A glutamate on a helix of the hemerythrin-like domain-containing protein from Finegoldia stood out in the site studied here: a nanobody met this one acidic side chain with a salt bridge, a hydrogen bond and nonpolar packing all at once.

Target sequence: MDSILVLEKEHENISKIIDLMKEKSIEFINSKNINVEFVKSLIFILKEYADKFHHRKEEEILFKKMQEDLGRIGQVMILNGMLVEHEIARGLIFDLGQSIKAYENDKSDENFVEVIGNLMGYRRHLQKHIEKENTVIYPYGKKNLSKERLKEVEDETIKFLEENKELHDDLMKKIEELFNM

Starting nanobody sequence: EVQLVESGGGLVQPGGSLRLSCAASGFMFGIYSMSWVRQAPGKGLEWIGRITAGGRTNYNPSLKSLVTISRDNSKNTLYLQMNSLRAEDTATYYCARDKSWYDDDAPDGVDGLDYWGQGTTVTVSS

Predicted structure:
Amino acid sequence: MDSILVLEKEHENISKIIDLMKEKSIEFINSKNINVEFVKSLIFILKEYADKFHHRKEEEILFKKMQEDLGRIGQVMILNGMLVEHEIARGLIFDLGQSIKAYENDKSDENFVEVIGNLMGYRRHLQKHIEKENTVIYPYGKKNLSKERLKEVEDETIKFLEENKELHDDLMKKIEELFNM
Amino acid sequence: EVQLVESGGGLVQPGGSLRLSCAASGFMFGIYSMSWVRQAPGKGLEWIGRITAGGRTNYNPSLKSLVTISRDNSKNTLYLQMNSLRAEDTATYYCARDKSWYDDDAPDGVDGLDYWGQGTTVTVSS
Repeated sequence: MDSILVLEKEHENISKIIDLMKEKSIEFINSKNINVEFVKSLIFILKEYADKFHHRKEEEILFKKMQEDLGRIGQVMILNGMLVEHEIARGLIFDLGQSIKAYENDKSDENFVEVIGNLMGYRRHLQKHIEKENTVIYPYGKKNLSKERLKEVEDETIKFLEENKELHDDLMKKIEELFNM
Repeated sequence: EVQLVESGGGLVQPGGSLRLSCAASGFMFGIYSMSWVRQAPGKGLEWIGRITAGGRTNYNPSLKSLVTISRDNSKNTLYLQMNSLRAEDTATYYCARDKSWYDDDAPDGVDGLDYWGQGTTVTVSS
């Protein structure tokens, strides 16, 4: 099993979700109404799939090996780059949660705009983040980690996927449901 | 709009059984904890129990032996099975959604419930 192909497939799923965020933002603007239940469901999926399932796998497996083995370049890429970008994404999810709660309590133009801004901010951040991982970070790790360490990444990825199969299957069903909202 | 519609109420004889349903729409049912609550005539609200999105249940200890809560996420439906019904189980039964819409724990009882159905009436009488 190629762990990087697994991660890239997860990026395809996340890219579809953030493209949906744009489509829904246009709908909300046109109707001047935010579907609060869509945004709450989206936040759940971003936290459980994009953050806990995808980013934790990166941080605990591939990125940990890159940080340990690839010297200062690996440390800069991971500690100062990708882990910081993951924390920014977590902050954007938190901000989105706060703004949808405010909008639900008071459907003013100001609160409307904050929700739209957080949706588009998260989308832009994740698009750039995914592009960096796919085109720079993952290729660097694949090229520069030893075959032995790449094998460890593969074995740990298989174990993670086996341990979380039911959670993953449930999340895929919830993502499908989100697209039908 | 969030909607919860209870059904299955009616007249039942003492000792009988009844299954209530709650049809949910307008939100992603599968990510929420859900509760059943009842109110006997002239009485306050009595929390019956909660079921998490994953199916774990917690019950009011005084009702635990009489009720079973289940859910079918593919049908967006919550169920309450009641057995060995008594006259004191006569009440309006409500389906309600927990206001926590992600993985935060919710306290037992009615304080965390943000949307309620209109209720279905169960009368236990000979």

However reasonable they may seem, the structures and binding effects described here were all predicted, never measured. Numbering is sequential along each chain and follows no antibody scheme.

The glutamate was target E37. It paired with the binder's R97 in CDR3, hydrogen-bonded to Y32 in CDR1, and lay against CDR1 F27 and framework V2. Also in CDR1, M28 rested on target S41, K174, E177 and L178, and I31 on target S41, F44 and K174. In CDR3, W101 covered target K40 and I43, Y102 met target F44 and K47, and D103 formed a salt bridge with target K52 while lying near the like-charged E48. Each trial altered the best design so far, called the parent.

## Trial 1: Y32F

With Y32F in CDR1, the modelled interface was essentially unchanged. Removing the hydroxyl cost the hydrogen bond to target E37, and the remaining ring only grazed target E37 and K40. That bond therefore seemed dispensable, at least with an aromatic ring still in place. The parent kept its tyrosine.

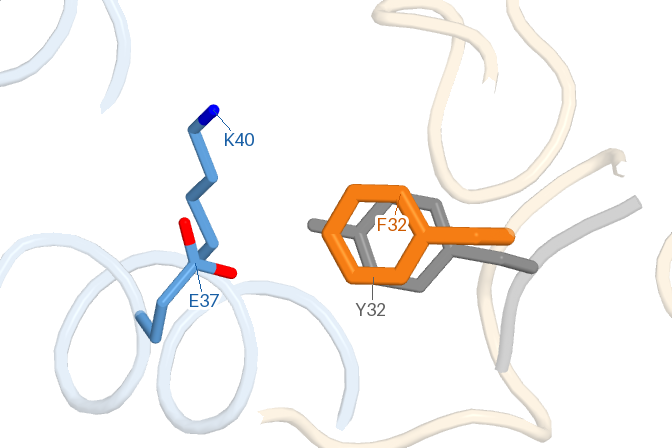
Y32F is shown beside target E37 and K40, with the old side chain in gray, the new one in orange and target residues in blue. The close-ups each come from a single predicted structure, whose polar contacts are dashed; the text goes by what most predictions agree on, which may be fewer bonds.

## Trial 2: G54K and Y102M

G54K in CDR2 was combined with Y102M in CDR3, and the modelled interface improved. Position 54 had no stable target contact before or after. M102 kept the tyrosine's packing against target F44 and K47 and also reached I43, perhaps because a flexible chain could follow the helix surface more closely than a ring. Neither substitution could be credited alone, and both were carried forward.

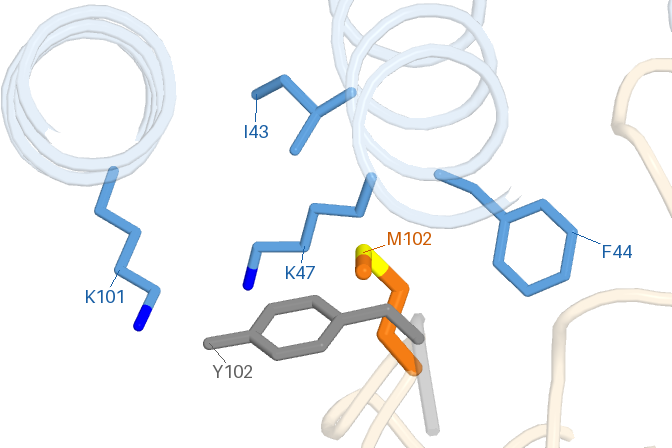
Y102M is shown with target I43, F44, K47 and K101.

## Trial 3: R97L

The CDR3 substitution R97L made the modelled interface deteriorate sharply. Arginine had formed the salt bridge with target E37, despite lying near the positive charge of target K40. The leucine variant could not be placed reliably on the target, which suggested that the ion pair was worth more than any relief from repulsion. R97 stayed.

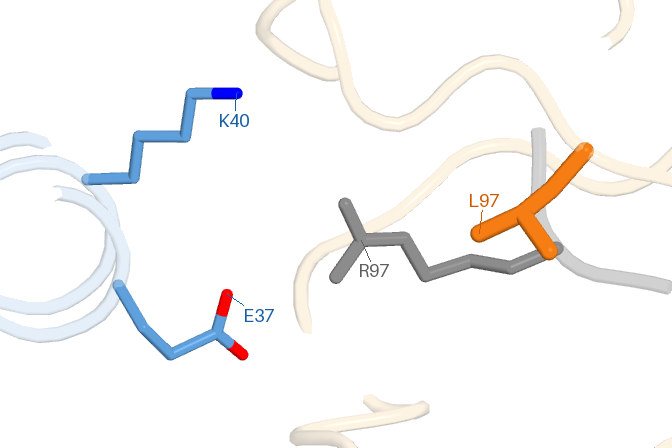
R97L is shown with target E37 and K40.

## Trial 4: N58S

After N58S in CDR2, the modelled interface held about level. Neither asparagine nor serine made a lasting contact with the target, so this exchange of small polar residues presumably had little to act on. It was not adopted.

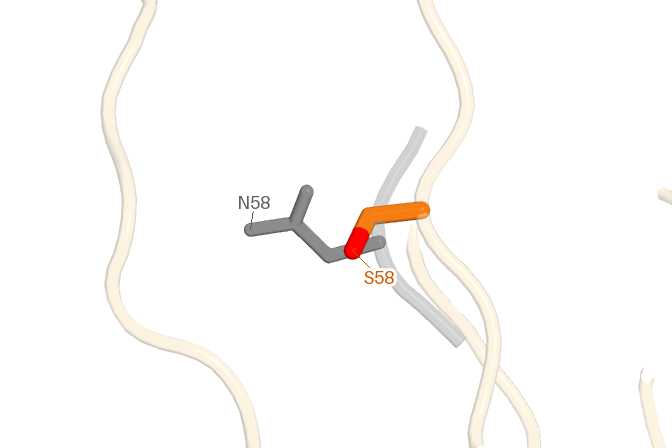
N58S is shown with no target residue near enough to draw.

## Trial 5: A106E

A106E in CDR3 left the modelled interface much as it was. The alanine had no steady partner on the target, and the glutamate found none for its new charge. Belonging to a binding loop did not make this a contact position, and the parent was retained.

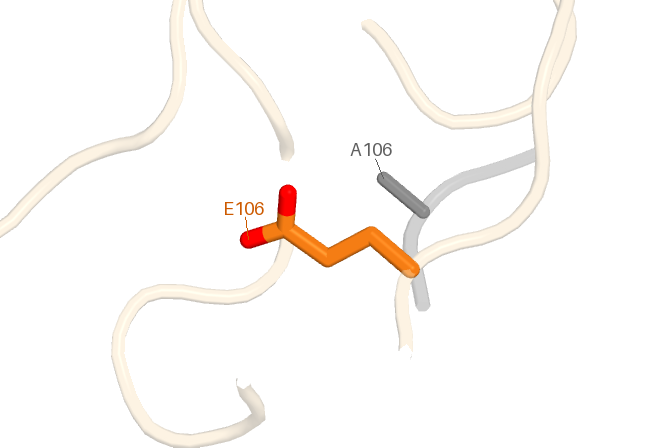
A106E is shown without target residues, none being close enough.

## Trial 6: M28N

The modelled interface deteriorated greatly with M28N in CDR1. Methionine had spanned target S41, K174, E177 and L178, joining helical stretches far apart in sequence, whereas the variant had no dependable binding position. Asparagine is shorter and more polar, and probably could not replace the packing against the leucine and the hydrocarbon stems of the charged residues. M28 was kept.

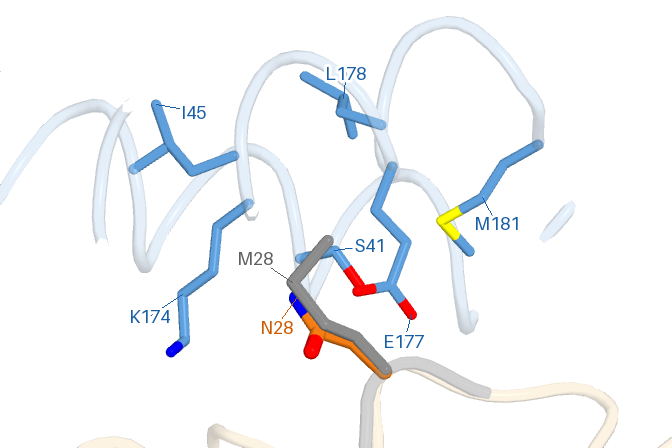
The M28N variant is laid onto the parent's pose, beside target S41, I45, K174, E177, L178 and M181.

## Trial 7: M102G

When M102G removed a CDR3 side chain, the modelled interface improved. Packing against target I43, F44 and K47 dwindled to a light touch on F44, and binder V2 lost its contact with target E37. These losses did not explain the gain, although glycine may have let the loop take a less strained shape. The variant became the parent.

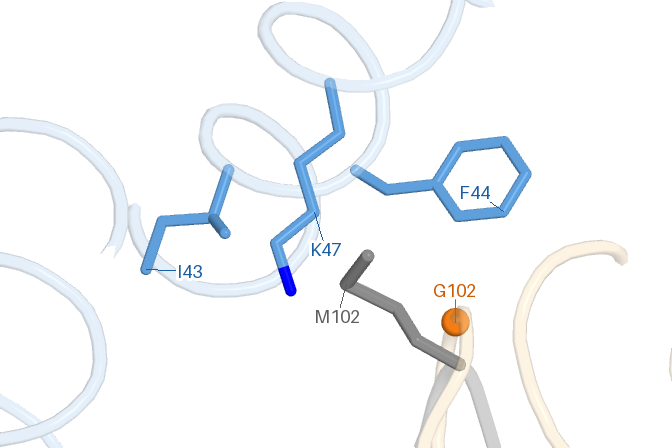
M102G is shown with target I43, F44 and K47.

## Trial 8: K54N and G102L

Together, K54N in CDR2 and G102L in CDR3 caused a large deterioration of the modelled interface. In this parent K54 brushed target E48, while N54 had no steady contact. L102 leaned on target K47 in place of glycine's faint contact with F44. Lost charge attraction or an awkward fit of the branched leucine may have mattered, but the effects were not separated. Bulk alone was a doubtful explanation, since tyrosine and methionine had both been accommodated at 102. Neither substitution was kept.

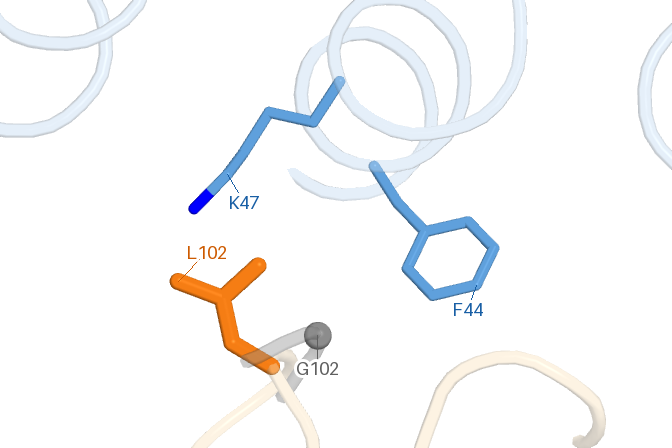
G102L is shown with target F44 and K47.

## Trial 9: I31Y and W101D

I31Y in CDR1 came with W101D in CDR3, and the modelled interface deteriorated severely. I31 had fitted against target S41, F44 and K174, and W101 against target K40 and I43. No trustworthy arrangement emerged for the variant. Tyrosine might have crowded the first patch, and aspartate offered little nonpolar surface to the second, so either or both could have been responsible. The parent stood.

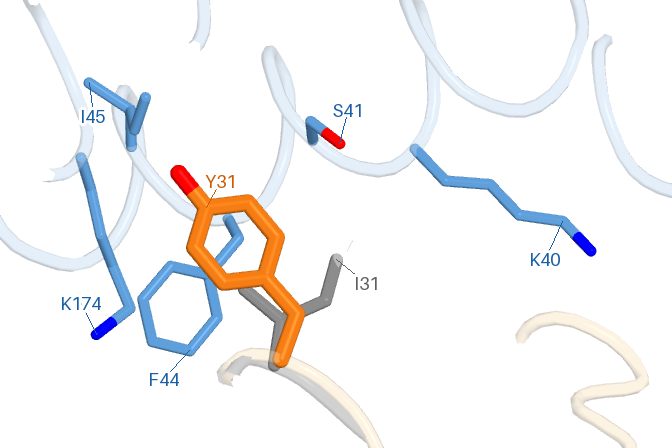
I31Y is shown with the variant laid onto the parent's pose, near target K40, S41, F44, I45 and K174.

## Trial 10: D98Y

D98Y in CDR3 made no appreciable difference to the modelled interface. Although next to the binder's R97, position 98 had no sustained target contact as either aspartate or tyrosine. Binder V2 regained its packing against target E37 without evident benefit, and the substitution was set aside.

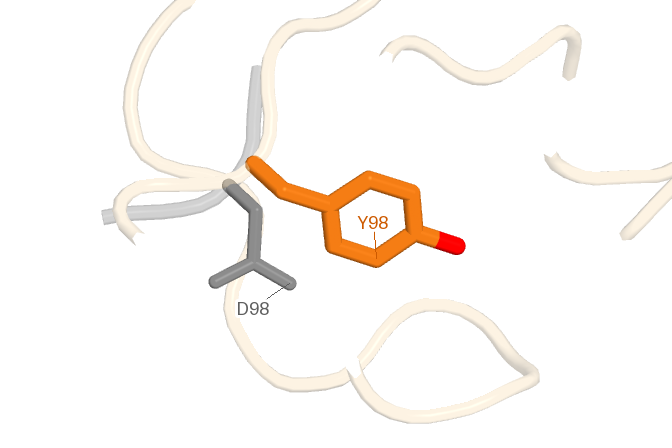
D98Y is shown with no target residue within drawing distance.

## Trial 11: M28N and Y32R

With the CDR1 pair M28N and Y32R, the modelled interface deteriorated steeply. The parent had used M28 against target S41, K174, E177 and L178, and Y32 to hydrogen-bond with target E37; the variant's placement was uncertain. Arginine could in principle pair with that glutamate, but it brought no rescue. Because M28N alone had been very damaging in an earlier parent, little could be concluded about Y32R itself. Both were dropped.

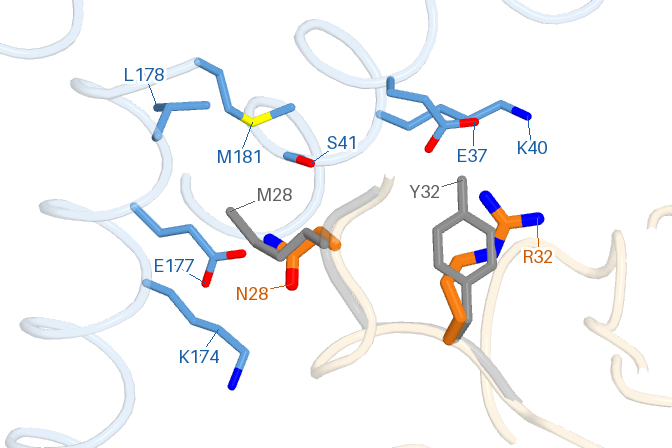
The variant with M28N and Y32R is laid onto the parent's pose, beside target E37, K40, S41, K174, E177, L178 and M181.

## Trial 12: G30Q

G30Q in CDR1 caused the modelled interface to deteriorate. Glycine had only skimmed target K174, whereas glutamine hydrogen-bonded to it and packed against both it and F44. The binder also shifted: M28 gained target F44, I31 reached target K40, and Y32 hydrogen-bonded to that lysine. In exchange, F27 left target E37, and M28 left target E177 and L178. The new contacts apparently did not repay those given up, and G30 remained.

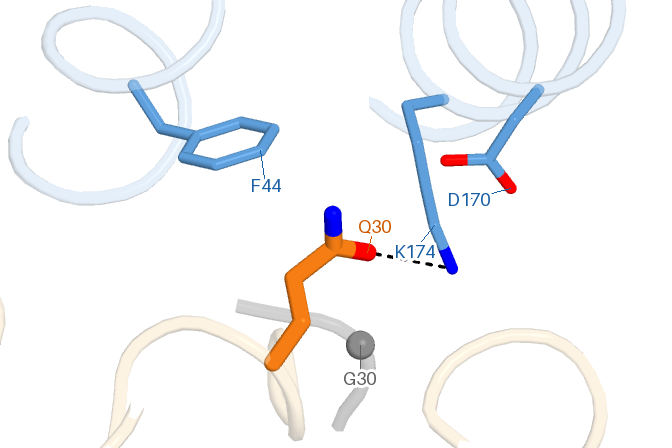
G30Q is shown with target F44, D170 and K174.

## Trial 13: I31W and W101Y

A large deterioration of the modelled interface followed I31W in CDR1 and W101Y in CDR3. The parent's contacts, I31 with target S41, F44 and K174 and W101 with target K40 and I43, gave way to a complex that could not be predicted with confidence. Tryptophan may have been too bulky at 31, but this trial alone could not divide the blame. The pair was rejected.

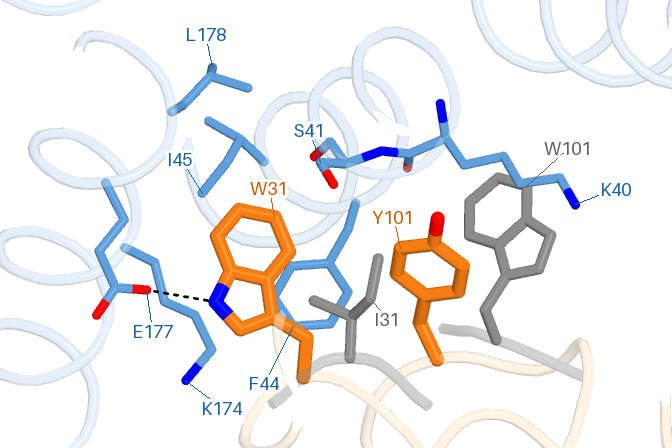
I31W and W101Y are shown with target K40, S41, F44, I45, K174, E177 and L178.

## Trial 14: R97H

Under R97H in CDR3, the modelled interface deteriorated. Histidine, shorter than arginine and mostly uncharged at neutral pH, made no steady target contact. Target E37 lost both its salt bridge and the packing of binder F27, though it gained a backbone hydrogen bond with binder M28 and packing from Y32. Binder I31 also reached target K40. As with leucine, the missing ion pair seemed the likeliest cause, and arginine was retained.

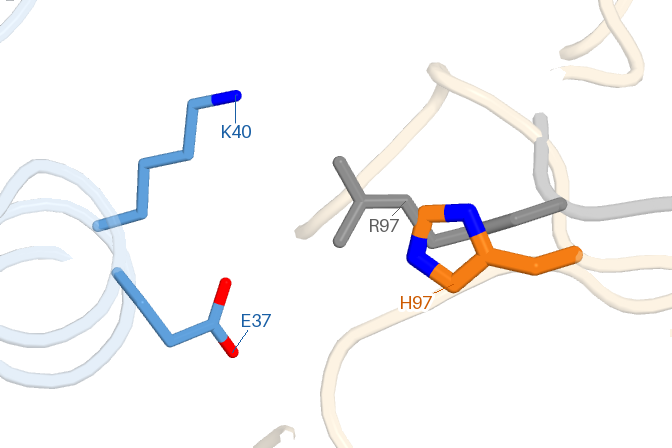
R97H is shown with target E37 and K40.

## Trial 15: A53I

The CDR2 substitution A53I improved the modelled interface. Alanine had made no stable contact, but the longer isoleucine reached target F44, plausibly burying more of a ring already contacted by binder I31. Meanwhile binder V2 returned to target E37, and binder D103 lost both its salt bridge with target K52 and its unfavorable proximity to target E48. I53 was carried forward alongside K54 and G102.

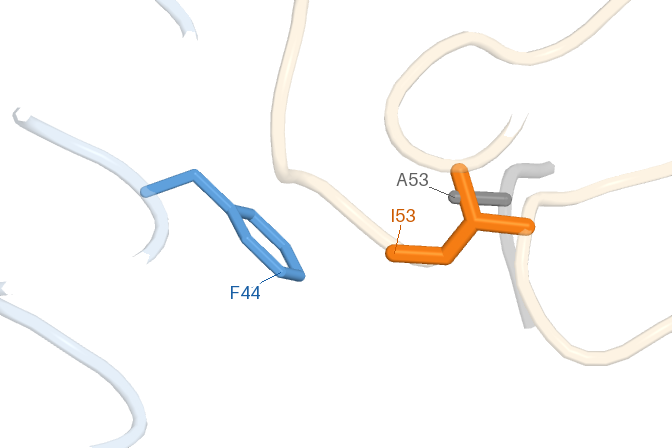
A53I is shown with target F44.

## Trial 16: F27R

F27R in CDR1 led the modelled interface to deteriorate drastically. Phenylalanine had lain against target E37, but arginine formed no salt bridge there. The binder took a different pose, in which R27 merely grazed target I88. The original site appeared to need the ring's flat packing surface at this position more than another positive charge. The parent kept F27.

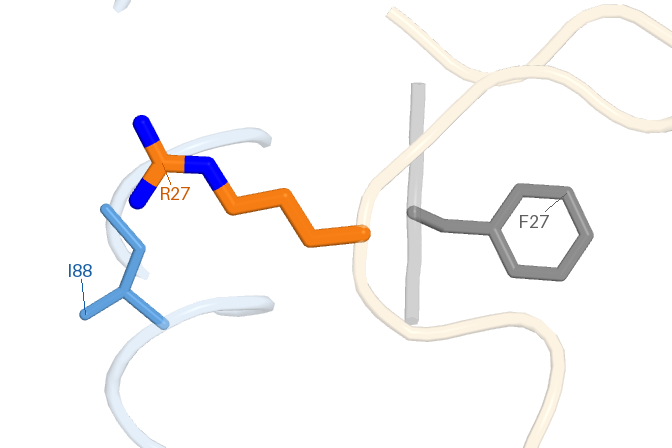
F27R is shown near target I88, with the parent laid onto the new pose.

## Trial 17: W101Y

The modelled interface stayed about the same with W101Y in CDR3. Tyrosine covered target K40 and I43 just as tryptophan had, so a smaller aromatic ring seemed sufficient. This pointed to I31W as the main problem in trial 13, although the parent had since acquired I53. W101 was left in place.

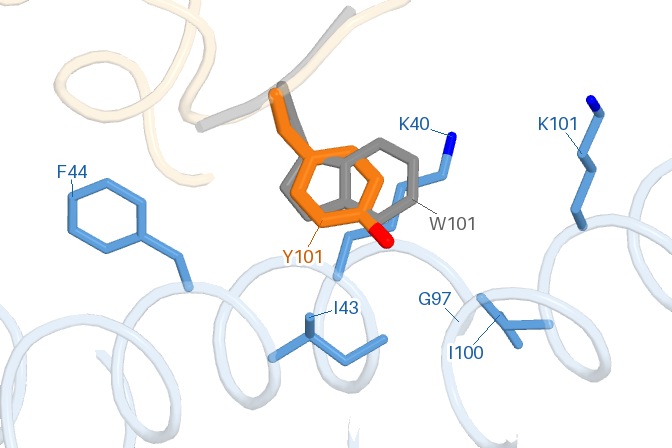
W101Y is shown with target K40, I43, F44, G97, I100 and K101.

## Trial 18: M28Y and G30Y

When M28Y and G30Y were introduced into CDR1, the modelled interface deteriorated heavily. M28 had nestled among target S41, K174, E177 and L178, with G30 just touching K174. The variant bound elsewhere in the model: Y28 lay on target E87, I88 and G91, while Y30 met target F94 and hydrogen-bonded to D95. One or both rings were probably too large for the original fit, and neither was adopted.

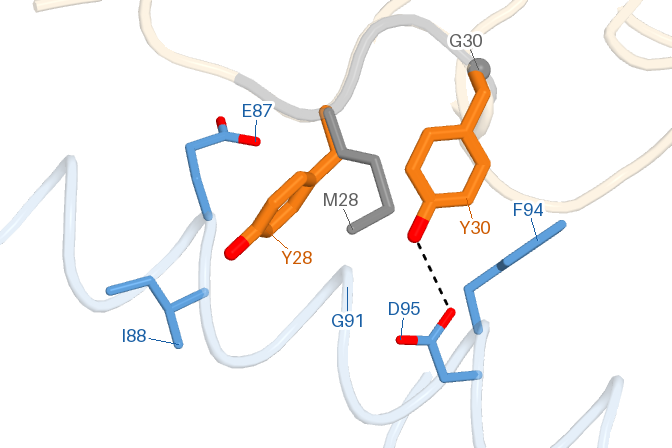
M28Y and G30Y are shown near target E87, I88, G91, F94 and D95, with the parent laid onto the new pose.

## The resulting design

The best design overall came from trial 15 and differed from the start by A53I, G54K and Y102G. Its modelled interface was greatly improved over the starting one and was predicted with confidence.

Final nanobody sequence: EVQLVESGGGLVQPGGSLRLSCAASGFMFGIYSMSWVRQAPGKGLEWIGRITIKGRTNYNPSLKSLVTISRDNSKNTLYLQMNSLRAEDTATYYCARDKSWGDDDAPDGVDGLDYWGQGTTVTVSS

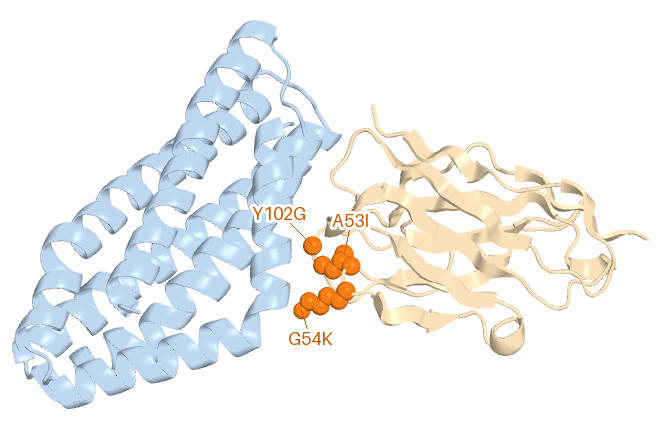
The whole final complex is shown with the target in pale blue, the binder in pale orange and the side chains that differ from the start as orange spheres.

The predictions favored a binder that met target E37 with an arginine at 97 and a phenylalanine at 27, accompanied by V2 and either tyrosine or phenylalanine at 32. They favored a flexible, nonpolar methionine at 28 to span target S41, K174, E177 and L178, and isoleucines at 31 and 53 against target F44. Over target K40 and I43, either tryptophan or tyrosine served at 101. Glycine fared best of the residues tried at 30 and 102, while the separate value of binder K54 remained unresolved.

The changes to avoid, by the same predictions, were losing the salt bridge at 97, putting a short polar residue at 28 or an arginine at 27, and probably crowding 28, 30 or 31 with large rings. Extra contacts were best sought as nonpolar packing on target F44 that left the existing CDR1 contacts intact.